The target is a plasmid stabilization system protein from Rahnella.

Target sequence: MSATKSKITIEYLQTVKLSIDEIASFQTLQGNDPLKIINAVLDEFETKVKVFPLSCPVSPDLAALGIIKYRECNTLSGYRIIYTYDEPANLISVYVLLSQRQNVQALLFKKLIMG

Starting nanobody, numbered sequentially along its chain: QVQLVESGGGLVRTGGSLRLSCAASGSISDIRYAKWYRQAPGLQREWIATILVGRRASYASSVEGRFTGSRENEETVYLYLNNLEPEDTAVYYCEVRLFGTSENYWGQGTQVTVSS

In silico complex, binder last:
């Protein structure tokens, strides 16, 4: 019996919603169905972290900068999701959704500077 | 709990316009996507529009060019029905998927009746 299985709240920041718009634009240009891809990415992520919030490793790119609170989920469809887990609140906060080749450092600096 | 409230249906003459809305309340989660369906008497439910974040939308061929979906905020989506025809008479439903949930939510439907 899992004694730690409780209701986990997942919040998505605006940067993620902006990323979804960019993915939708790119996927549409490639002739793909953006809803199918966005759902596959988010559903894989949510299924994984709802079972085990710390199942994804600390983000390597951010760890290289000494920043260890952000975790990175790499989905099968080739997208990276950057999140944190606040255990007392049982809260997952999702900060960024990236393609494999995007620079997470640059995107986080942009988000921090702009707000 | 999440509650969906659909509104904006009514009786309109051929060529008229209506604005349907679908609002999610009782949750702090934002809408990941909304889909609009309609069901005319004696027919199967028909997908007519999908509205995604960032104002992207897609439409069934039967309504493309006449119906326009949009999002006003993170909790509300609209469907603008223009140049309505009697064949558009149906109960219109929205289906909503929220961020952070594995469930889809349905409204009770709003009746649109287009008279000749």
């Amino acid at each position: 019996m899992s004694a730690t299985k409780s209701k986990i709240t997942i919040e998505y920041l605006q940067t993620v919603k902006l990323s979804i718009d960019e993915i939708a634009s790119f996927q549409t240009l490639q002739g793909n169905d953006p809803l199918k891809i966005i759902n596959a990415v988010l559903d894989e992520f949510e299924t994984k972290v709802k079972v085990f919030p710390l199942s994804c490793p600390v983000s390597p790119d951010l760890a290289a900068l000494g920043i260890i609170k952000y975790r990175e989920c790499n989905t099968l469809s080739g997208y990276r999701i950057i999140y944190t887990y606040d255990e007392p609140a049982n809260l997952i906060s999702v900060y960024v959704l990236l393609s494999q080749r995007q620079n997470v450092q640059a995107l986080l600096f942009k988000k921090l500077i702009m707000g | 709990q999440v509650q969906l409230v659909e509104s904006g249906g009514g009786l309109v003459r051929t060529g008229g316009s209506l604005r349907l809305s679908c609002a999610a309340s009782g949750s702090i989660s934002d809408i990941r996507y909304a889909k609009w369906y309609r069901q005319a008497p004696g027919l199967q439910r028909e997908w007519i529009a999908t509205i995604l974040v960032g104002r992207r939308a897609s439409y069934a061929s039967s309504v493309e060019g006449r119906f326009t979906g949009s999002r006003e905020n993170e909790e509300t989506v609209y469907l603008y029905l223009n140049n309505l025809e009697p064949e558009d008479t149906a109960v219109y439903y929205c289906e909503v998927r929220l961020f952070g949930t594995s469930e889809n939510y349905w409204g009770q439907g709003t009746q649109v009746t287009v008279s000749s």

All structures here are computed, and every gain or loss in binding is a prediction, not a measurement.

What happens when the binder's Gly100, in CDR3, is changed to Ala?

Result: Predicted binding is far weaker. The glycine backbone hydrogen-bonds to the target's Glu46 and Lys50, whereas the variant has no reliable docked position. An added methyl group may crowd this spot or disfavor the loop's shape. The starting design remains the template, the best so far, on which each variant is built.

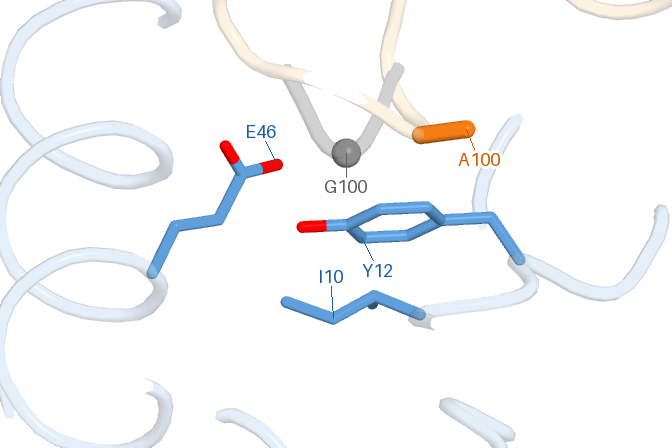
Gly100 to Ala, overlaid on the earlier pose near target Ile10, Tyr12 and Glu46, with the old side chain gray, the new orange and target residues blue. Only one of the repeated predictions is pictured each time, with dashes for its possible hydrogen bonds; a bond that most other predictions lack is treated as absent in the text.

How does changing Arg32 to Asp in CDR1 affect the binder?

Result: The variant underperforms badly in silico. Arg32 forms salt bridges with the target's Asp43 and Glu46, hydrogen-bonds to Asn39 and rests against Leu42. Aspartate is short and probably repelled by that acidic patch, and no convincing complex emerges.

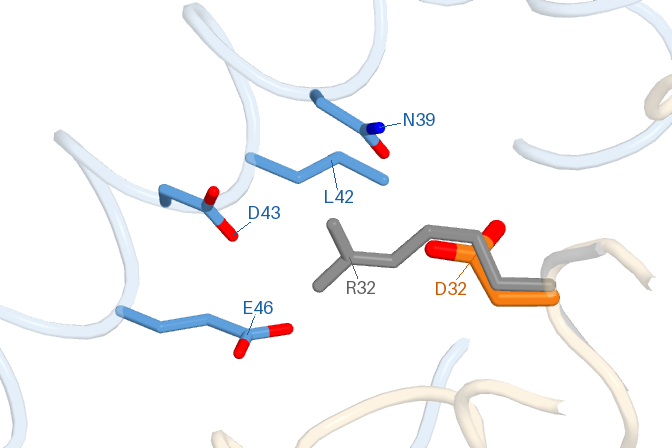
Arg32 to Asp, overlaid on the earlier pose near target Asn39, Leu42, Asp43 and Glu46.

What follows from changing the binder's Thr101 to Ser in CDR3?

Result: Predicted binding is stronger, and this variant becomes the template. Both side chains only graze the target's Glu46 and Lys50, so the contacts do not explain the gain.

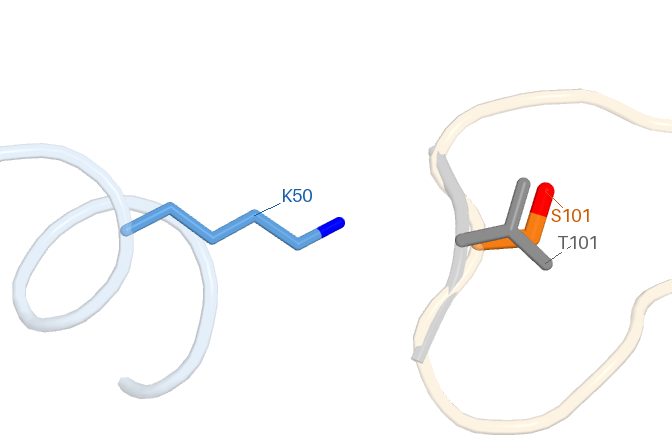
Thr101 to Ser, near target Lys50.

How does the binder fare with Arg32 to Gln plus Leu52 to Phe in CDR2?

Result: The modelled interface deteriorates sharply, leaving no dependable pose. Glutamine lacks the charge that pairs Arg32 with the target's acids, while phenylalanine may be too bulky where Leu52 meets target Pro34 and Leu35. Either change could be responsible.

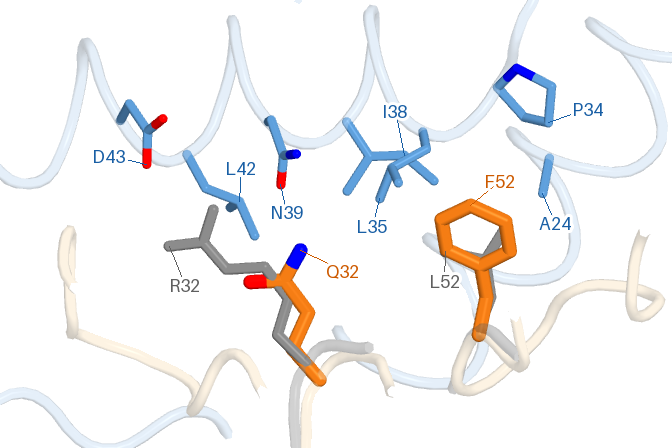
Arg32 to Gln and Leu52 to Phe, overlaid on the earlier pose near target Pro34, Leu35, Asn39 and Asp43.

What is the effect of Asp30 to Tyr in CDR1 together with Arg97 to Glu in CDR3?

Result: The predicted effect is strongly negative, and the binder's placement becomes uncertain. In the template, Asp30 pairs with the target's Lys17 and Arg97 with its Asp43. The variant gives up the charges behind both salt bridges and probably sets two acids against each other, though the separate costs are unknown.

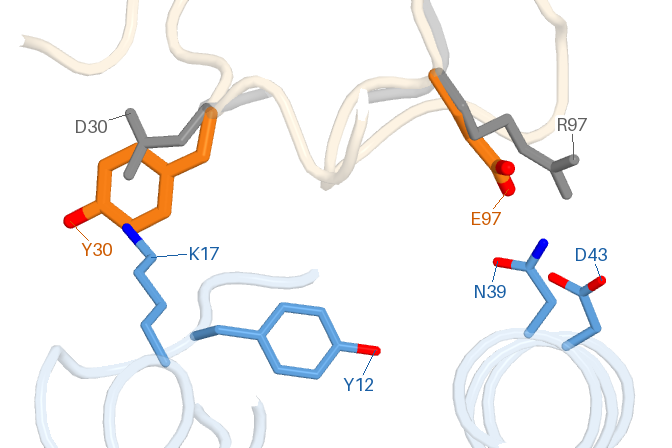
Asp30 to Tyr and Arg97 to Glu, overlaid on the earlier pose near target Lys17 and Asp43.

What if the binder's Phe99, in CDR3, is changed to Arg?

Result: This is a much poorer predicted binder, without a credible docking arrangement. Phe99 nestles among the target's Tyr12, Lys17, Ile20 and Leu42. That largely nonpolar site seems to suit a phenyl ring better than a flexible, charged side chain.

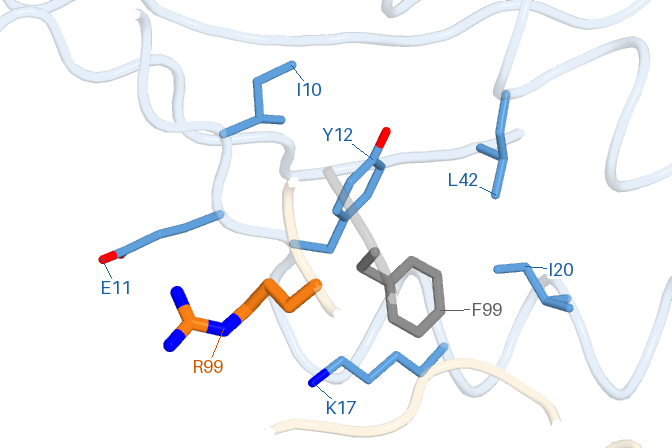
Phe99 to Arg, overlaid on the earlier pose near target Tyr12, Lys17, Ile20 and Leu42.

What comes of combining Arg32 to Glu with Leu52 to Ile in the binder?

Result: Predicted binding is much weaker, and no trustworthy pose is found. Isoleucine keeps a hydrophobic group for target Pro34 and Leu35, but glutamate reverses the charge facing Asp43 and Glu46. The earlier aspartate result makes that reversal the likelier cause.

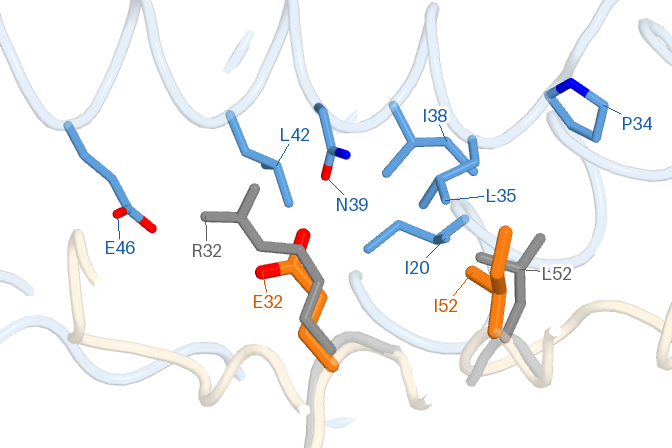
Arg32 to Glu and Leu52 to Ile, overlaid on the earlier pose near target Pro34, Leu35, Leu42 and Glu46.

How do Tyr33 to Phe in CDR1 and Arg55 to Ile in CDR2 affect the binder?

Result: The variant underperforms in silico. Phe33 lies against target Leu35 and Asn39 as tyrosine does, and position 55 only brushes target Asp21 either way. Nearby, the binder's Arg56 loses its salt bridge to Asp21 and its packing with Ser25, while gaining a hydrogen bond to Thr28. The binder's Gly54 backbone gains one to Asp21. The trade may be unfavorable, but neither change is isolated.

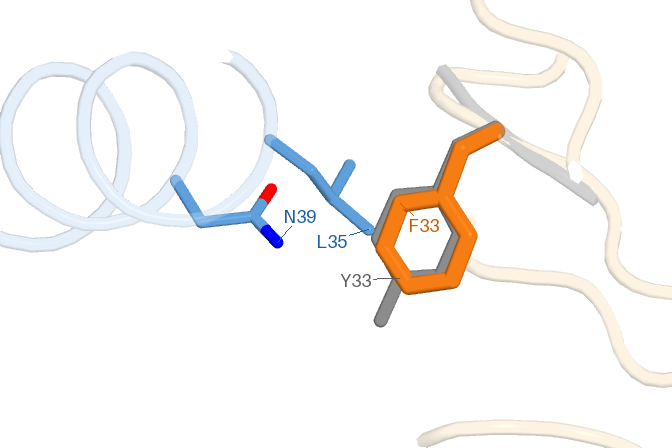
Tyr33 to Phe, beside target Leu35 and Asn39.

What happens with Leu52 to Val and Arg56 to His, both in CDR2?

Result: The modelled interface improves, making this the new template. Position 52 shifts from the target's Pro34 and Leu35 to Ala24. His56 gives up arginine's salt bridge with Asp21, keeps the Ala24 contact and Ser25 hydrogen bond, and adds packing and a hydrogen bond with Thr28.

Elsewhere in the binder, Thr50 now meets target Leu35, Tyr33 hydrogen-bonds to Asn39, and the Gly54 backbone bonds to Asp21. The two smaller side chains may together help the loop settle against the target helix.

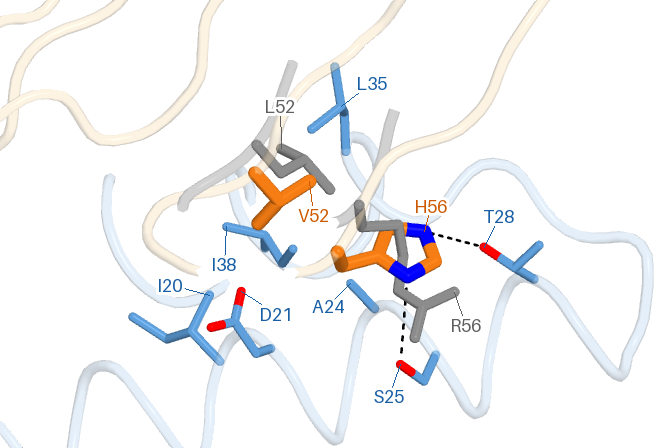
Arg56 to His and Leu52 to Val, near target Asp21, Ala24, Ser25 and Thr28.

How does the binder respond to Arg55 to Gly with Phe99 to Trp?

Result: The predicted effect is heavily negative, and the docking is no longer reliable. Arg55 bonds to target Asp21 through its backbone, which glycine could leave too flexible. Tryptophan may overfill the site that Phe99 occupies between target Tyr12, Lys17, Ile20 and Leu42. The two effects cannot be separated.

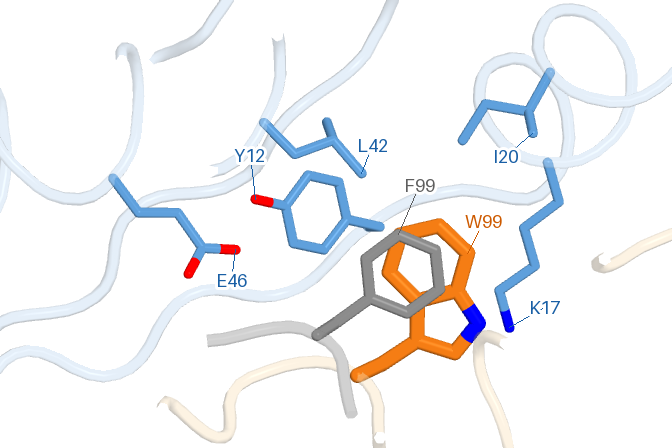
Phe99 to Trp, near target Tyr12, Lys17, Ile20 and Leu42.

What does changing the binder's Tyr33 to Asp do?

Result: Predicted binding is far weaker. Aspartate still touches target Leu35 but lacks tyrosine's hydrogen bond to Asn39, and the neighboring Arg32 loses its salt bridge to target Glu46. A small acid probably covers the leucine poorly and may disturb the arginine.

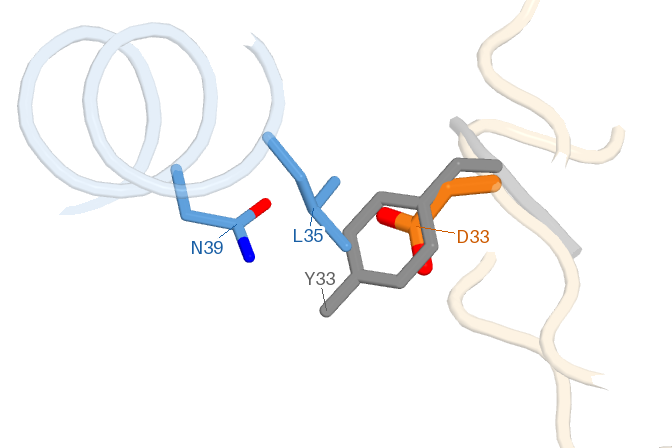
Tyr33 to Asp, beside target Leu35 and Asn39.

What results from Thr50 to Gly and Arg55 to Met in CDR2?

Result: The variant underperforms by a wide margin in silico. Gly50 has no lasting target contact, and the binder's Val52 moves from target Ala24 to Leu35, which threonine touches in the template. Met55 only skims Asp21, without the earlier backbone bond. Hydrogen bonds from the binder's Tyr33 to Asn39 and His56 to Ser25 also disappear, suggesting that the pair loosens the fit.

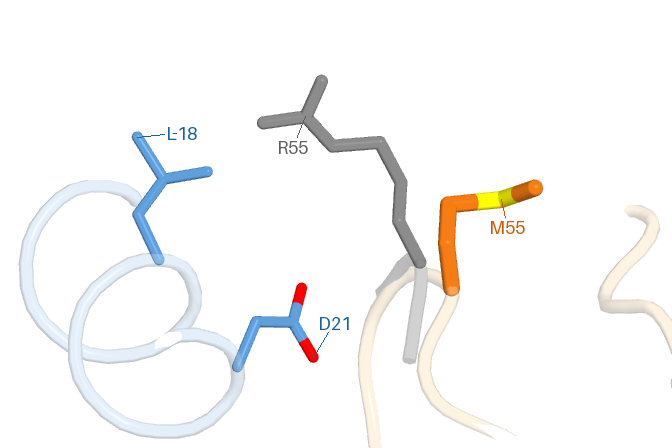
Arg55 to Met, near target Leu18 and Asp21.

How does the binder do with Lys35 to Val in CDR1 and Arg97 to Tyr?

Result: It is a far poorer predicted binder, with no well-defined pose. Its Lys35 has only marginal contact with the target's Leu35, whereas Arg97 forms a salt bridge with Asp43. Losing that charge pair is a plausible cause, though valine could also disturb the nanobody itself.

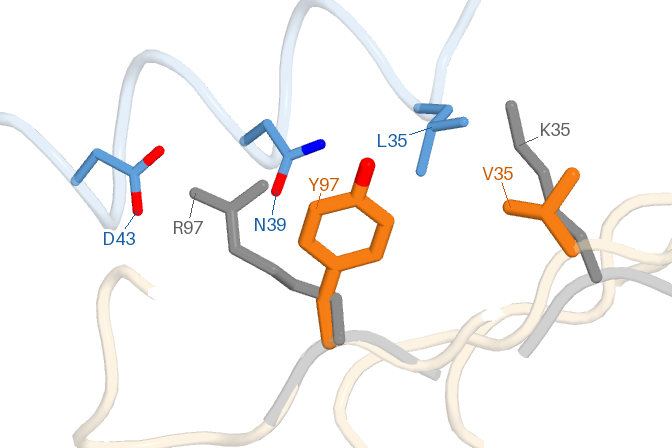
Arg97 to Tyr and Lys35 to Val, near target Leu35, Asn39 and Asp43.

What happens when the binder's Arg32 is changed to Asn?

Result: The modelled interface deteriorates severely, and no dependable complex forms. In this template, arginine lies along target Ile38 and Leu42 while bonding to Asn39, Asp43 and Glu46. Asparagine is neutral, so avoiding repulsion is apparently not enough: positive charge and reach both seem useful.

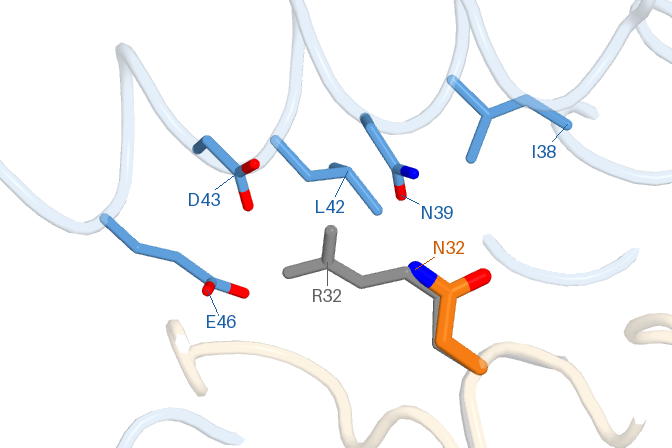
Arg32 to Asn, overlaid on the earlier pose near target Ile38, Asn39, Leu42, Asp43 and Glu46.

What is the effect of Val53 to Thr and Ala57 to Ile in CDR2?

Result: The variant outperforms the template in silico and replaces it. Val53 rests against the target's Lys17 and Ile20, whereas threonine, similar in shape but bearing a hydroxyl, contacts and hydrogen-bonds to Asp21. Position 57 has no persistent target contact with either residue.

The binder's Arg55 gains a salt bridge to Asp21 and a hydrogen bond to Ser25, and Val52 moves from Ala24 to Leu35. Thr50 loses its contact with Leu35, and Tyr33 its hydrogen bond to Asn39. Better polar pairing around Asp21 may outweigh these losses, though neither change is tested alone.

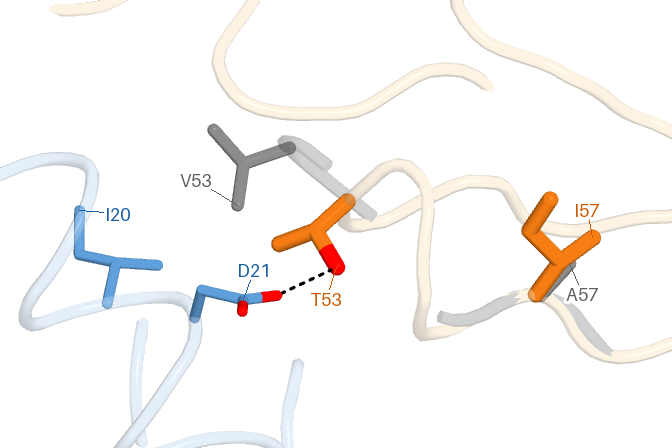
Val53 to Thr and Ala57 to Ile, with the old binder overlaid on the new pose near target Ile20 and Asp21.

How does Arg32 to Asn fare in this template?

Result: Predicted binding is again much weaker, with no reliable placement. Arg32 here still engages target Asn39, Leu42, Asp43 and Glu46, and the revised CDR2 apparently cannot make up for its loss.

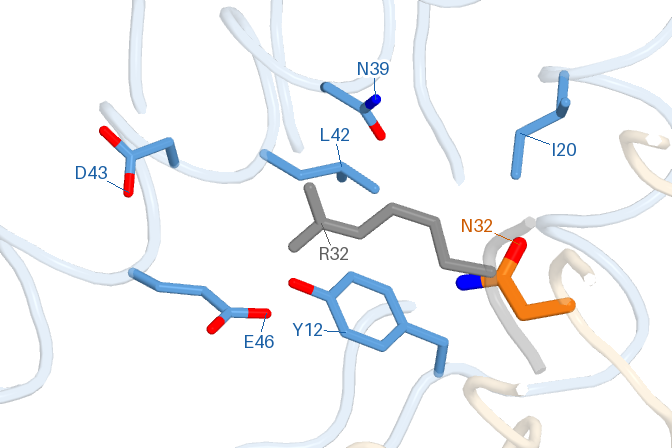
Arg32 to Asn, near target Asn39, Leu42, Asp43 and Glu46.

The best design overall carries Leu52 to Val, Val53 to Thr, Arg56 to His, Ala57 to Ile and Thr101 to Ser. It is a far better predicted binder than the starting nanobody, and its interface is modelled with confidence.

Final sequence: QVQLVESGGGLVRTGGSLRLSCAASGSISDIRYAKWYRQAPGLQREWIATIVTGRHISYASSVEGRFTGSRENEETVYLYLNNLEPEDTAVYYCEVRLFGSSENYWGQGTQVTVSS

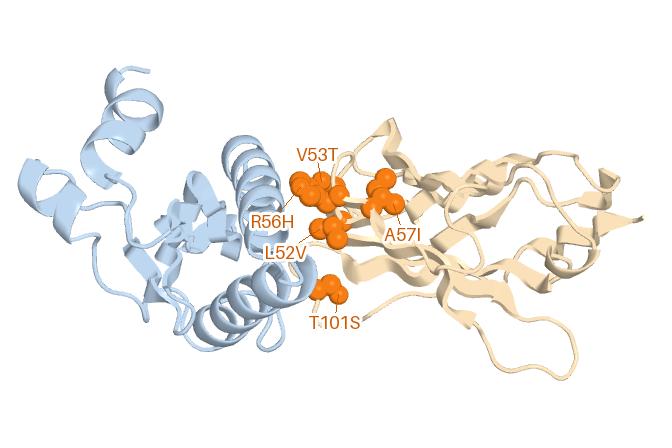
The whole final complex, with the target pale blue, the binder pale orange and side chains that differ from the start as orange spheres.

The predictions favor a binder with long, positive side chains facing the target's Asp43 and Glu46, above all Arg32 and probably Arg97. They favor Phe99 in the nonpolar site around target Tyr12, Ile20 and Leu42, and Gly100 for backbone bonding to Glu46 and Lys50, with Ser101 beside it. The binder's Tyr33 and Val52 cover target Leu35, and its Asp30 complements Lys17. Around target Asp21 and Ser25, the favored arrangement is a set of hydrogen-bond donors: Thr53, Arg55 and His56.

The predictions argue against an acidic or short neutral residue at binder position 32, aspartate at 33, arginine at 99 and even alanine at 100. Replacing Asp30, Arg55 or Arg97, or enlarging Phe99, also looks risky, although that evidence comes only from paired changes.